Swapping side chains in a nanobody against bacterial thioredoxin

Target, bacterial thioredoxin: MSDKIANLTNDTFKSTISSATPTLVDFWAPWCGPCKAIAPILEELATELDGKVKITKVNVDDNDAISAEYGIRAIPTMLLFKGGQLVEQFVGMQPKASLKEKLLAKI

Starting nanobody: QVQLQESGGGLVQAGGSLRLSCAASGRTSLIYATGWFRQAPGKEREFVTAINWDSGSTNYADSVKGRFTISRDNAKNTAYLQMNSLKPEDTAVYYCAGTASLYYGSEEDYGYWGQGTQVTVSS

Predicted structure:
Amino acid sequence: MSDKIANLTNDTFKSTISSATPTLVDFWAPWCGPCKAIAPILEELATELDGKVKITKVNVDDNDAISAEYGIRAIPTMLLFKGGQLVEQFVGMQPKASLKEKLLAKI
Amino acid sequence: QVQLQESGGGLVQAGGSLRLSCAASGRTSLIYATGWFRQAPGKEREFVTAINWDSGSTNYADSVKGRFTISRDNAKNTAYLQMNSLKPEDTAVYYCAGTASLYYGSEEDYGYWGQGTQVTVSS
């Protein structure tokens, strides 16, 4: 797991998404094959978008309160926050080029 | 955490019926779909059927279509597998599985598993 991608918990989530830097939060689980298939894409984007979009993860098995608060019924799901406000939702598998384009359009 | 408990297994004569239950407890909001898998002695575990908890949409392995029916009762957090016209080749340990994954067509998509219940169909 890259040190560029922070694993958020119930205790760190709100402070992290409140940053002025837009924050993408990937909701995942270790047993979830599609979630693991997205991981290399997020590693690449964390490098390419360094300073522009913060890329983070929430393990839903360990942090169910966050999932419940935002109505996450299924994974992989990603939420984009800007100054603490939810501005975009990505449900299911996302091709890298499509995801990057959508993230840049919202910063 | 999600806990799944199967019940209803047993010994039945060929042509008979059994109804399996899969009771979910704990953080049941993490269950988007429930599936049934089975493993016969000396064989790999195989998909039997699955149901989407939100939509009720179902799918079935070809080997059980027309004989098995999956259903759920959201209020009881319980899924059911009605098995009719049972054959000796249906003999297996049956596992209930749950997932938060949007994709649930194969065993690798499921993160939550019961301990299994034995079904034995005598000829």
């Amino acid at each position: 797991m890259s040190d560029k991608i922070a694993n958020l918990t119930n205790d760190t989530f709100k402070s992290t998404i409140s940053s002025a830097t837009p924050t993408l939060v990937d909701f995942w689980a270790p047993w979830c094959g599609p979630c693991k298939a997205i991981a290399p894409i997020l590693e690449e984007l964390a490098t390419e978008l360094d300073g522009k979009v913060k890329i983070t993860k929430v393990n839903v098995d360990d942090n169910d309160a966050i999932s419940a608060e935002y109505g996450i019924r299924a994974i992989p799901t990603m939420l984009l926050f800007k100054g603490g406000q939810l501005v975009e939702q990505f449900v299911g598998m996302q091709p890298k080029a499509s995801l990057k384009e959508k993230l840049l359009a919202k910063i | 955490q999600v806990q799944l408990q199967e019940s209803g297994g047993g010994l039945v004569q060929a042509g008979g019926s059994l109804r399996l239950s899969c009771a979910a407890s704990g953080r049941t909001s993490l269950i988007y779909a429930t599936g049934w898998f089975r493993q016969a002695p000396g064989k790999e575990r195989e998909f039997v059927t699955a149901i989407n908890w939100d939509s009720g949409s179902t799918n079935y392995a070809d080997s059980v279509k027309g004989r098995f029916t999956i259903s759920r009762d959201n209020a009881k957090n319980t899924a059911y597998l009605q098995m009719n016209s049972l054959k000796p080749e249906d003999t297996a340990v049956y596992y209930c599985a749950g997932t938060a994954s949007l994709y649930y067509g194969s065993e690798e998509d499921y993160g939550y598993w019961g301990q299994g219940t034995q079904v034995t169909v005598s000829s």

The site consisted mostly of target loops, including Trp31, Val60 to Asp62, Ile72 to Pro76, Gly92 and Met93. The nanobody's CDR3 lay against target Trp31 and paired its backbone with target Ile75, while Arg27 in CDR1 and Asp54 in CDR2 formed salt bridges with target Asp64 and Arg73, respectively. All structures and outcomes here were computed, not measured. Every swap is in the binder, and numbering is sequential along each chain, not by an antibody scheme.

1. The first variant combined p.Ala100Phe and p.Leu102Val in CDR3. Ala100 had packed against target Trp31 and Ile75, and Leu102 against target Ala74, Ile75 and Val91. The pair was predicted to enhance affinity and became the running best. Phe100 additionally reached target Val60, Ile72, Arg73 and Ala74, while Val102 gave up Val91; both kept their backbone hydrogen bonds to target Ile75. The ring plausibly filled space that alanine left empty, though neither swap was tried alone.

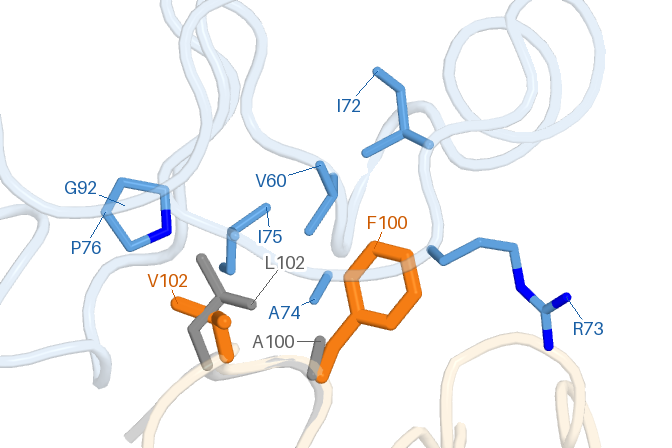
Swaps p.Ala100Phe and p.Leu102Val near target Val60 and Ile72 to Pro76, with old side chains gray, new ones orange and target residues blue. Throughout, dashed lines are the polar contacts of just the one model drawn; a bond that most other predictions lack is treated as absent in the text.

2. Next came p.Phe100Ile, p.Asp109Glu and p.Gly111Tyr, all in CDR3. Phe100 had the broad contacts just described; Asp109 grazed target Trp31 and Pro34, and Gly111 grazed Trp31. The predicted effect on binding was neutral, so the running best stood. Ile100 lost target Val60 and Ile72, but Glu109 gained a hydrogen bond to the target Gly33 backbone and packed against Pro34. Tyr111 took over from binder Tyr112 against target Trp31. Gains and losses may have cancelled.

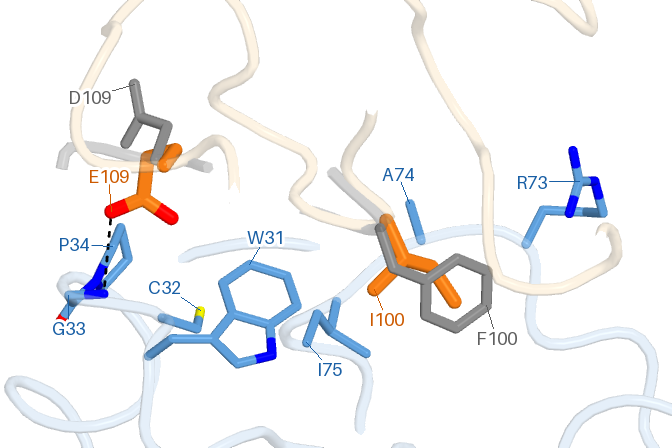
Swaps p.Phe100Ile and p.Asp109Glu with target Trp31 to Pro34 and Arg73 to Ile75.

3. The lone swap p.Phe100Leu replaced the ring lying among target Trp31, Val60 and Ile72 to Ile75. This form was predicted to perform worse than the running best and was dropped. Leucine kept every contact except target Ile72, suggesting that a smaller, branched hydrophobe filled the hollow less well.

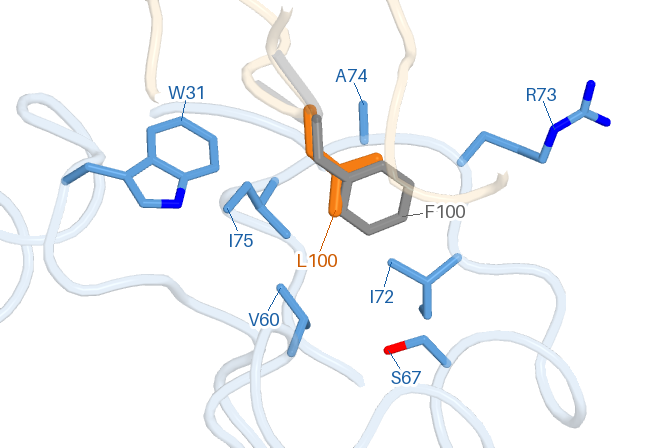
Swap p.Phe100Leu with target Trp31, Val60 and Ile72 to Ile75.

4. This variant joined p.Ser29Ala in CDR1 to p.Tyr110Met and p.Gly111Val in CDR3. Ser29 had no steady contact in the running best, and the other two only brushed target Trp31. It was predicted to be a stronger binder, and all three swaps were carried forward. Ala29 made a backbone hydrogen bond to target Arg73, Val111 packed against target Trp31, and Met110 made no lasting contact. Neighboring contacts shifted too, with binder Val102 reaching target Val91 and Gly92, so the loops may have settled differently.

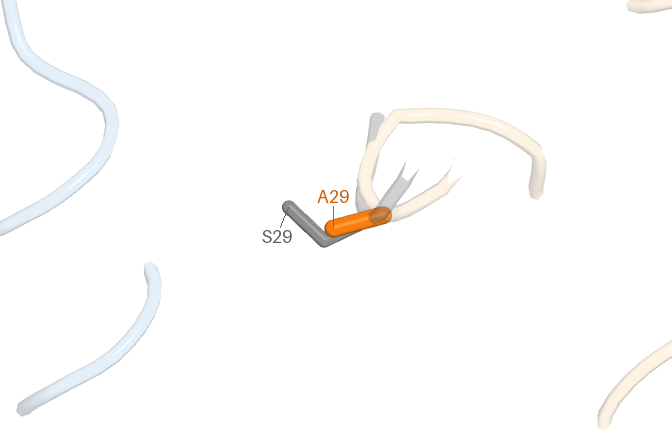
Swap p.Ser29Ala, with no target residue close enough to be drawn.

5. The swaps p.Ile31Met, p.Phe100Ile and p.Val111Thr came together. In CDR1, Ile31 hydrogen-bonded through its backbone to target Arg73; Phe100 filled its hollow and Val111 touched target Trp31. The variant was expected to bind far less tightly and was set aside. No reliable complex emerged. Ile100 had been tolerated in different company in variant 2, so it could not simply be blamed.

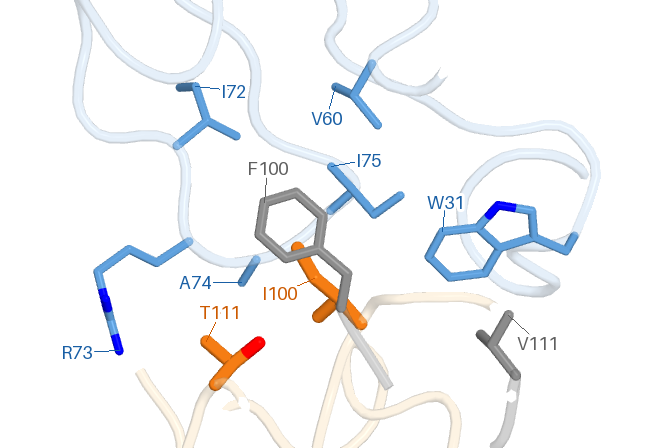
Swaps p.Phe100Ile and p.Val111Thr with target Trp31, Val60 and Ile72 to Ile75.

6. Here p.Ile31Ser accompanied p.Ser101Pro. Ile31 had its backbone bond to target Arg73, and Ser101 in CDR3 lightly touched target Trp31, Ala74 and Ile75. Predicted affinity fell sharply, and the pair was dropped. The binding mode was unresolved. Serine may have supported CDR1 poorly, or proline may have distorted the backbone between the two residues bonded to target Ile75.

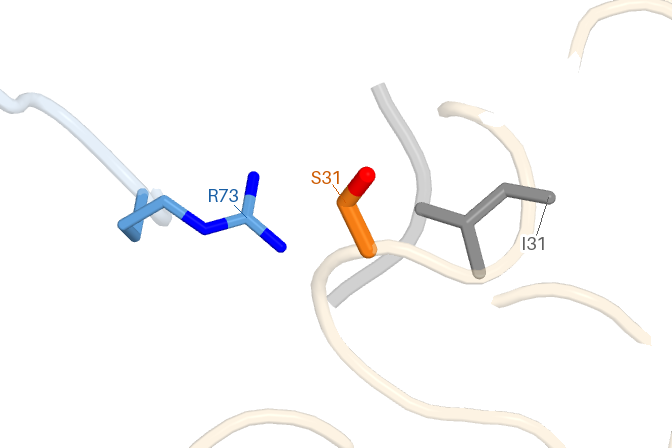
Swap p.Ile31Ser beside target Arg73, overlaid on the earlier design's pose.

7. The swap p.Ser101Thr added a methyl group to that serine skimming target Trp31, Ala74 and Ile75. It was predicted to preserve affinity, leaving the running best unchanged. Thr101 packed against target Trp31 and Cys32, so there seemed to be room for a small addition but little reward.

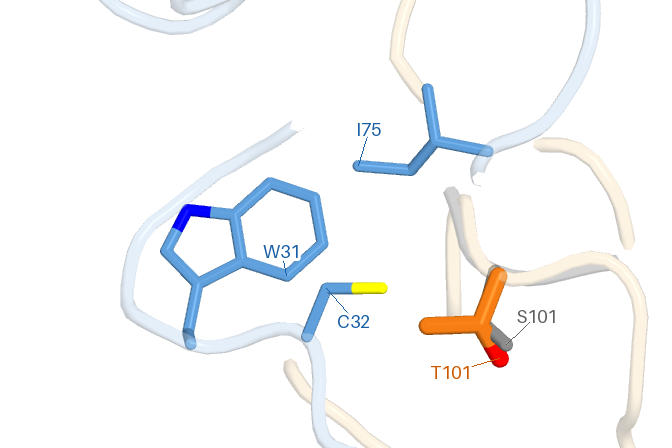
Swap p.Ser101Thr with target Trp31, Cys32 and Ile75.

8. In CDR1, p.Tyr32Arg replaced a ring resting on target Arg73 and Ala74. The computed effect on binding was strongly unfavorable, and the swap was not kept. No dependable pose was found. Losing the ring and placing a positive charge near target Arg73 could both have contributed.

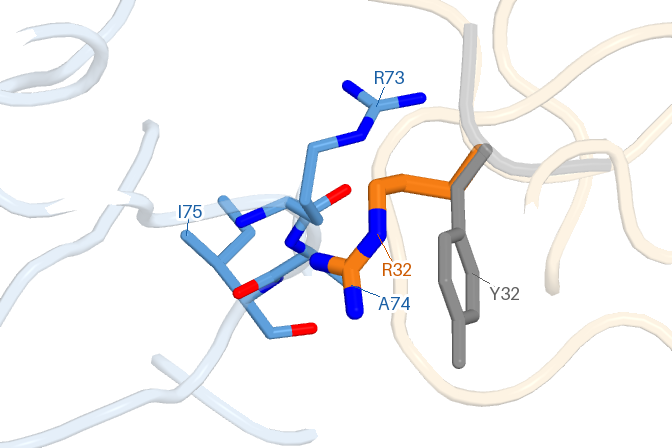
Swap p.Tyr32Arg with target Arg73 to Ile75, overlaid on the earlier design's pose.

9. This variant carried p.Asp54Gln, p.Phe100Asn and p.Tyr103Lys. Asp54 formed the salt bridge to target Arg73, and Phe100 occupied its hollow. Tyr103 in CDR3 packed against target Pro34 and Met93 and hydrogen-bonded to the latter's backbone. This form was predicted to perform far worse and was discarded. It had no convincing placement, perhaps because a charge pair and two aromatic contacts were removed at once.

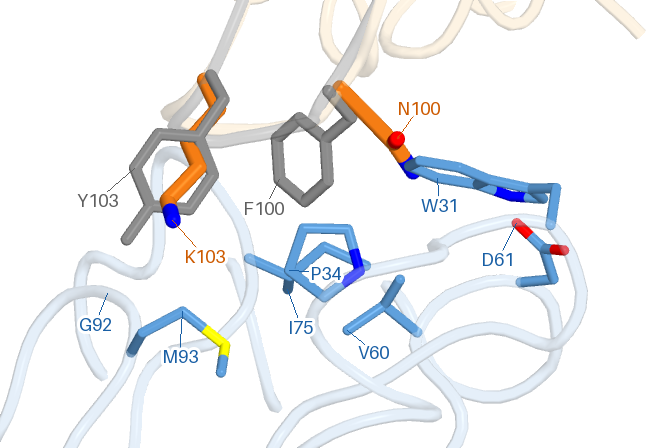
Swaps p.Phe100Asn and p.Tyr103Lys with target Trp31, Pro34, Val60, Ile75 and Met93, overlaid on the earlier design's pose.

10. With p.Tyr32His, a smaller, more polar ring replaced the one against target Arg73 and Ala74. The variant was predicted to be a much weaker binder and was dropped. Its pose was uncertain. Since histidine is usually uncharged, tyrosine's size and shape probably mattered, beyond any repulsion in variant 8.

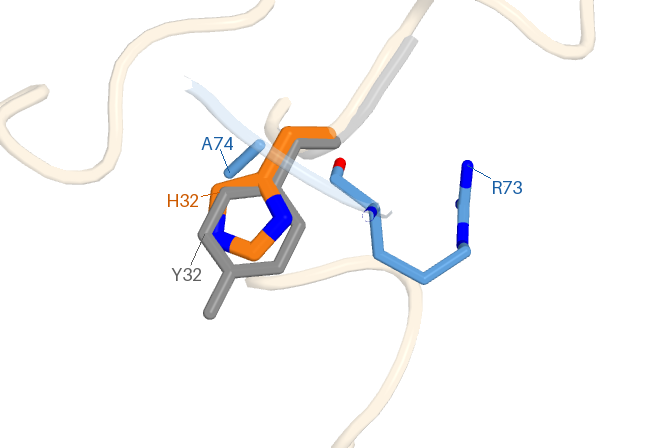
Swap p.Tyr32His with target Arg73 and Ala74, overlaid on the earlier design's pose.

11. The swap p.Val111Ala trimmed a side chain packed against target Trp31. The variant was expected to bind more tightly and became the running best. Ala111 still touched target Trp31 and binder Ser101 regained that contact, while binder Val102 lost target Val91 and Gly92. These contacts did not clearly explain the gain; a smaller residue may have let CDR3 sit more comfortably.

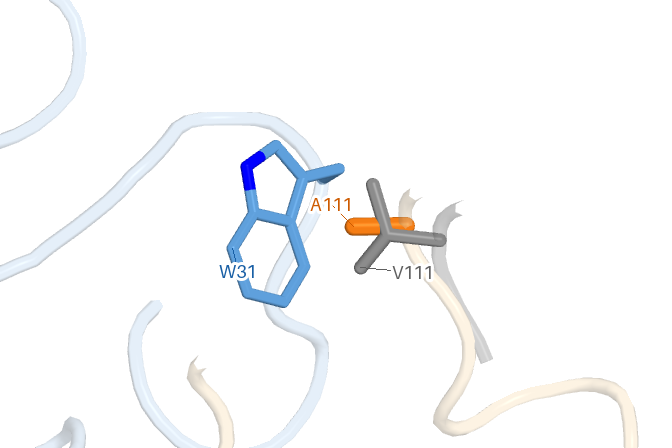
Swap p.Val111Ala beside target Trp31.

12. Next, p.Ser101Leu enlarged the serine now packed against target Trp31. Predicted affinity went down steeply, and serine stayed. Leu101 touched target Trp31, Cys32 and Ile75, so added contacts were no guarantee of improvement. A space that accepted threonine may have been too tight for leucine.

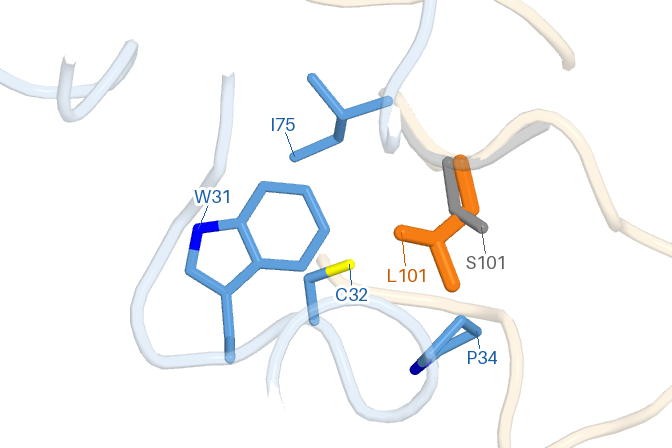
Swap p.Ser101Leu with target Trp31, Cys32, Pro34 and Ile75.

13. The swaps p.Leu30Lys, p.Tyr32Leu and p.Ser101Ile were combined. Leu30 in CDR1 grazed target Val60, Asp61 and Asp64, Tyr32 rested on target Arg73 and Ala74, and Ser101 met target Trp31. The set was predicted to lower affinity greatly and was not kept. No trustworthy complex resulted, consistent with the earlier costs of replacing Tyr32 and putting bulk at position 101.

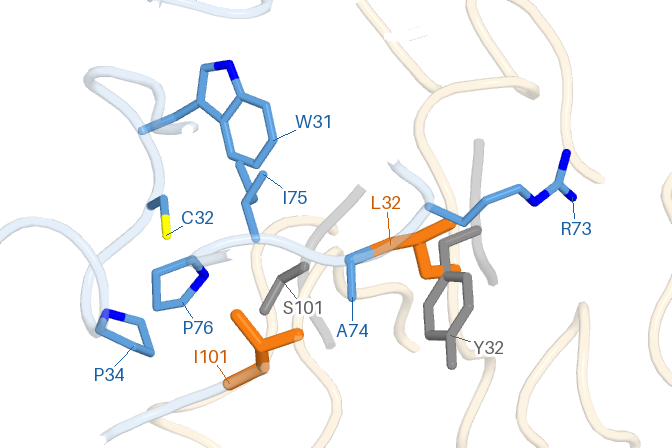
Swaps p.Ser101Ile and p.Tyr32Leu with target Trp31, Cys32 and Arg73 to Pro76.

14. This variant paired p.Phe100Asp with p.Val102Leu. Both old residues packed against target Ala74 and Ile75 and bonded to the Ile75 backbone, with Phe100 extending to Trp31 and Val60. The predicted effect was highly unfavorable, and the pair was dropped. The pose could not be established. Leucine had fitted in the starting design, making a carboxylate in the largely nonpolar hollow the likelier cause.

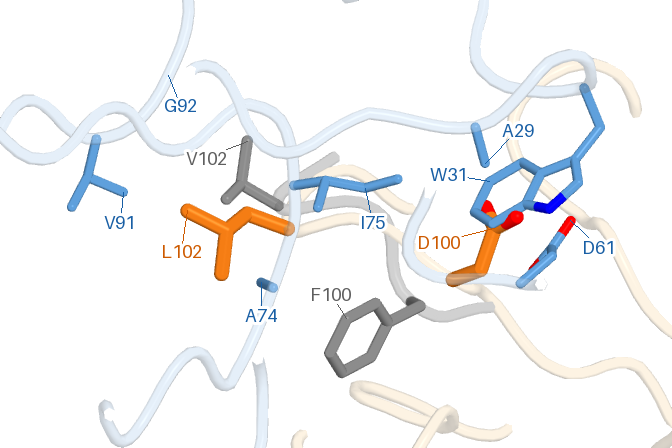
Swaps p.Phe100Asp and p.Val102Leu with target Trp31, Asp61, Ala74, Ile75 and Val91, overlaid on the earlier design's pose.

15. In CDR3, p.Thr99Lys replaced a residue in only slight contact with target Trp31. This form was predicted to perform far worse and was set aside. It gave no reliable pose. The old contact explained little, though a long, charged side chain might have disturbed the loop's base.

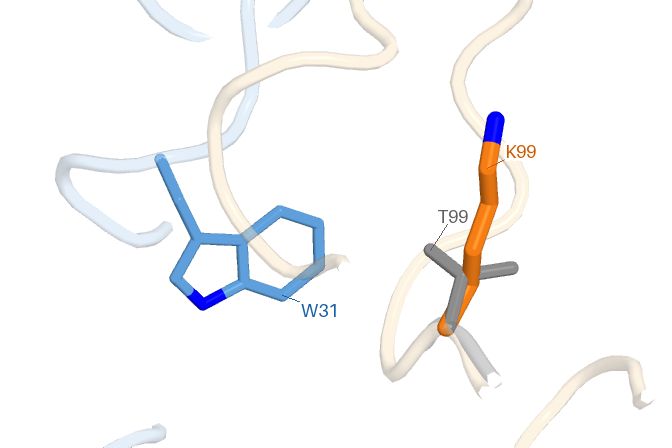
Swap p.Thr99Lys beside target Trp31, overlaid on the earlier design's pose.

16. The swap p.Phe100Arg replaced the ring among target Trp31, Val60 and Ile72 to Ile75. The variant was predicted to be a weaker binder, so phenylalanine stayed. Arg100 kept target Trp31, Val60 and the Ile75 backbone bond, and added a salt bridge to Asp64 and hydrogen bonds to Ser67 and the Ile72 backbone. These apparently did not repay the lost packing along target Ile72 to Ile75.

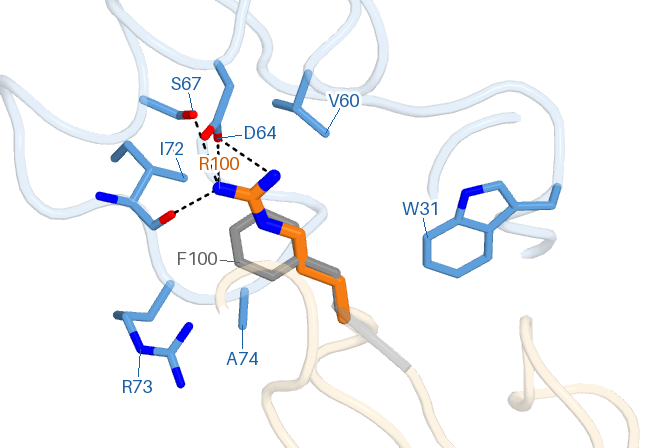
Swap p.Phe100Arg with target Trp31, Val60, Asp64, Ser67 and Ile72.

17. Here p.Asp54Thr came with p.Phe100Trp, changing the salt-bridge partner of target Arg73 and the ring beside target Trp31. The variant was expected to bind much less tightly and was dropped. No settled binding mode appeared. The missing charge, an oversized ring or both could have been responsible.

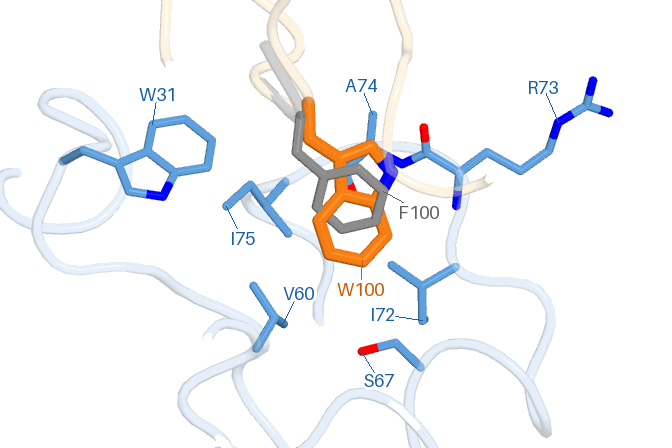
Swap p.Phe100Trp with target Trp31, Val60, Ser67 and Ile72 to Ile75.

18. Three CDR1 swaps followed: p.Leu30Met, p.Ile31Leu and p.Tyr32Asp. Leu30 brushed target Val60, Asp61 and Asp64, Ile31 bonded to target Arg73, and Tyr32 lay on Arg73 and Ala74. Computed affinity dropped sharply, and none was kept. Met30 packed against target Val60 and Asp64, and Asp32 touched target Arg73 and Ala74 without forming a salt bridge. Binder positions 29 and 31 both lost their backbone bonds to target Arg73, suggesting that CDR1 had shifted.

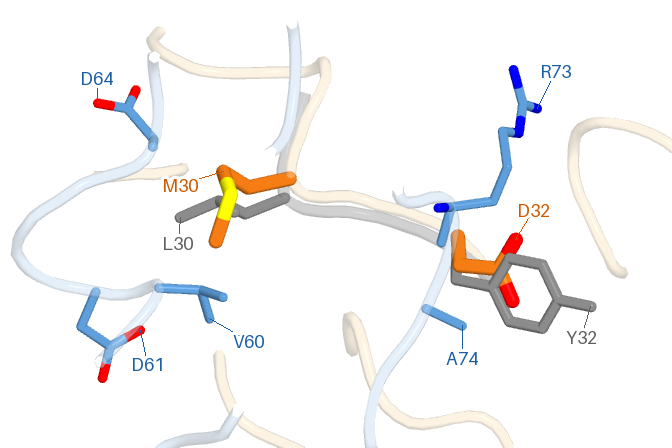
Swaps p.Tyr32Asp and p.Leu30Met with target Val60, Asp61, Asp64, Arg73 and Ala74.

19. The swaps p.Phe100Trp and p.Ser101Asn enlarged two neighbors that both packed against target Trp31. The pair was predicted to lower affinity greatly and was discarded. No credible pose was obtained. Crowding was plausible, although tryptophan was never tried alone.

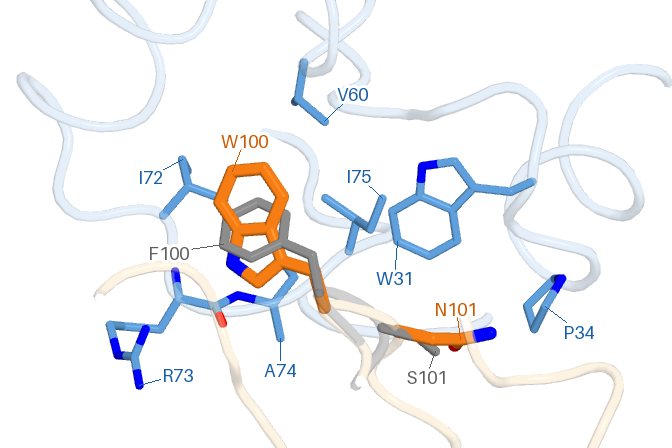
Swaps p.Phe100Trp and p.Ser101Asn with target Trp31, Pro34, Val60 and Ile72 to Ile75.

The overall best was variant 11, carrying p.Ser29Ala, p.Ala100Phe, p.Leu102Val, p.Tyr110Met and p.Gly111Ala relative to the start. It was predicted to bind far better than the starting nanobody, with moderate confidence in its modelled interface.

Final nanobody: QVQLQESGGGLVQAGGSLRLSCAASGRTALIYATGWFRQAPGKEREFVTAINWDSGSTNYADSVKGRFTISRDNAKNTAYLQMNSLKPEDTAVYYCAGTFSVYYGSEEDMAYWGQGTQVTVSS

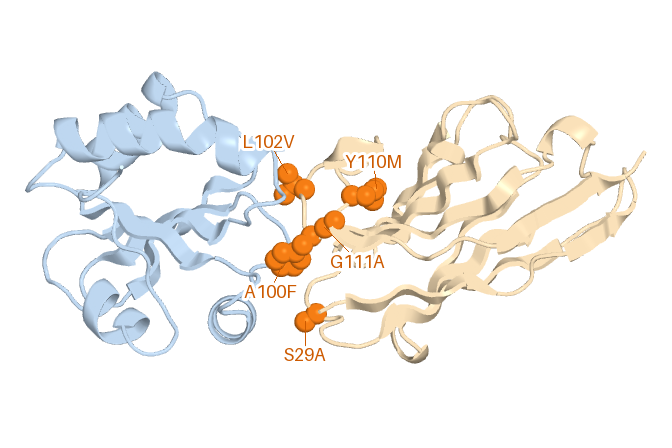
The whole final complex, with the target pale blue, the binder pale orange and side chains that differ from the start as orange spheres.

Against this target, the predictions favored phenylalanine at binder position 100, filling the hollow formed by target Trp31, Val60 and Ile72 to Ile75, with the backbones of positions 100 and 102 bonded to target Ile75. They favored small side chains beside target Trp31: serine or threonine at 101 and alanine at 111. Around target Arg73, they favored tyrosine at binder position 32 and a CDR1 that kept its backbone hydrogen bonds. Binder Ile31, the salt bridges of Arg27 and Asp54, and Tyr103 against target Pro34 and Met93 also carried the modelled interface, though none was changed in isolation. The changes to avoid, by these predictions, were replacing Tyr32, bulk at 101, lysine at 99, and trading the ring at 100 for leucine or a charged side chain.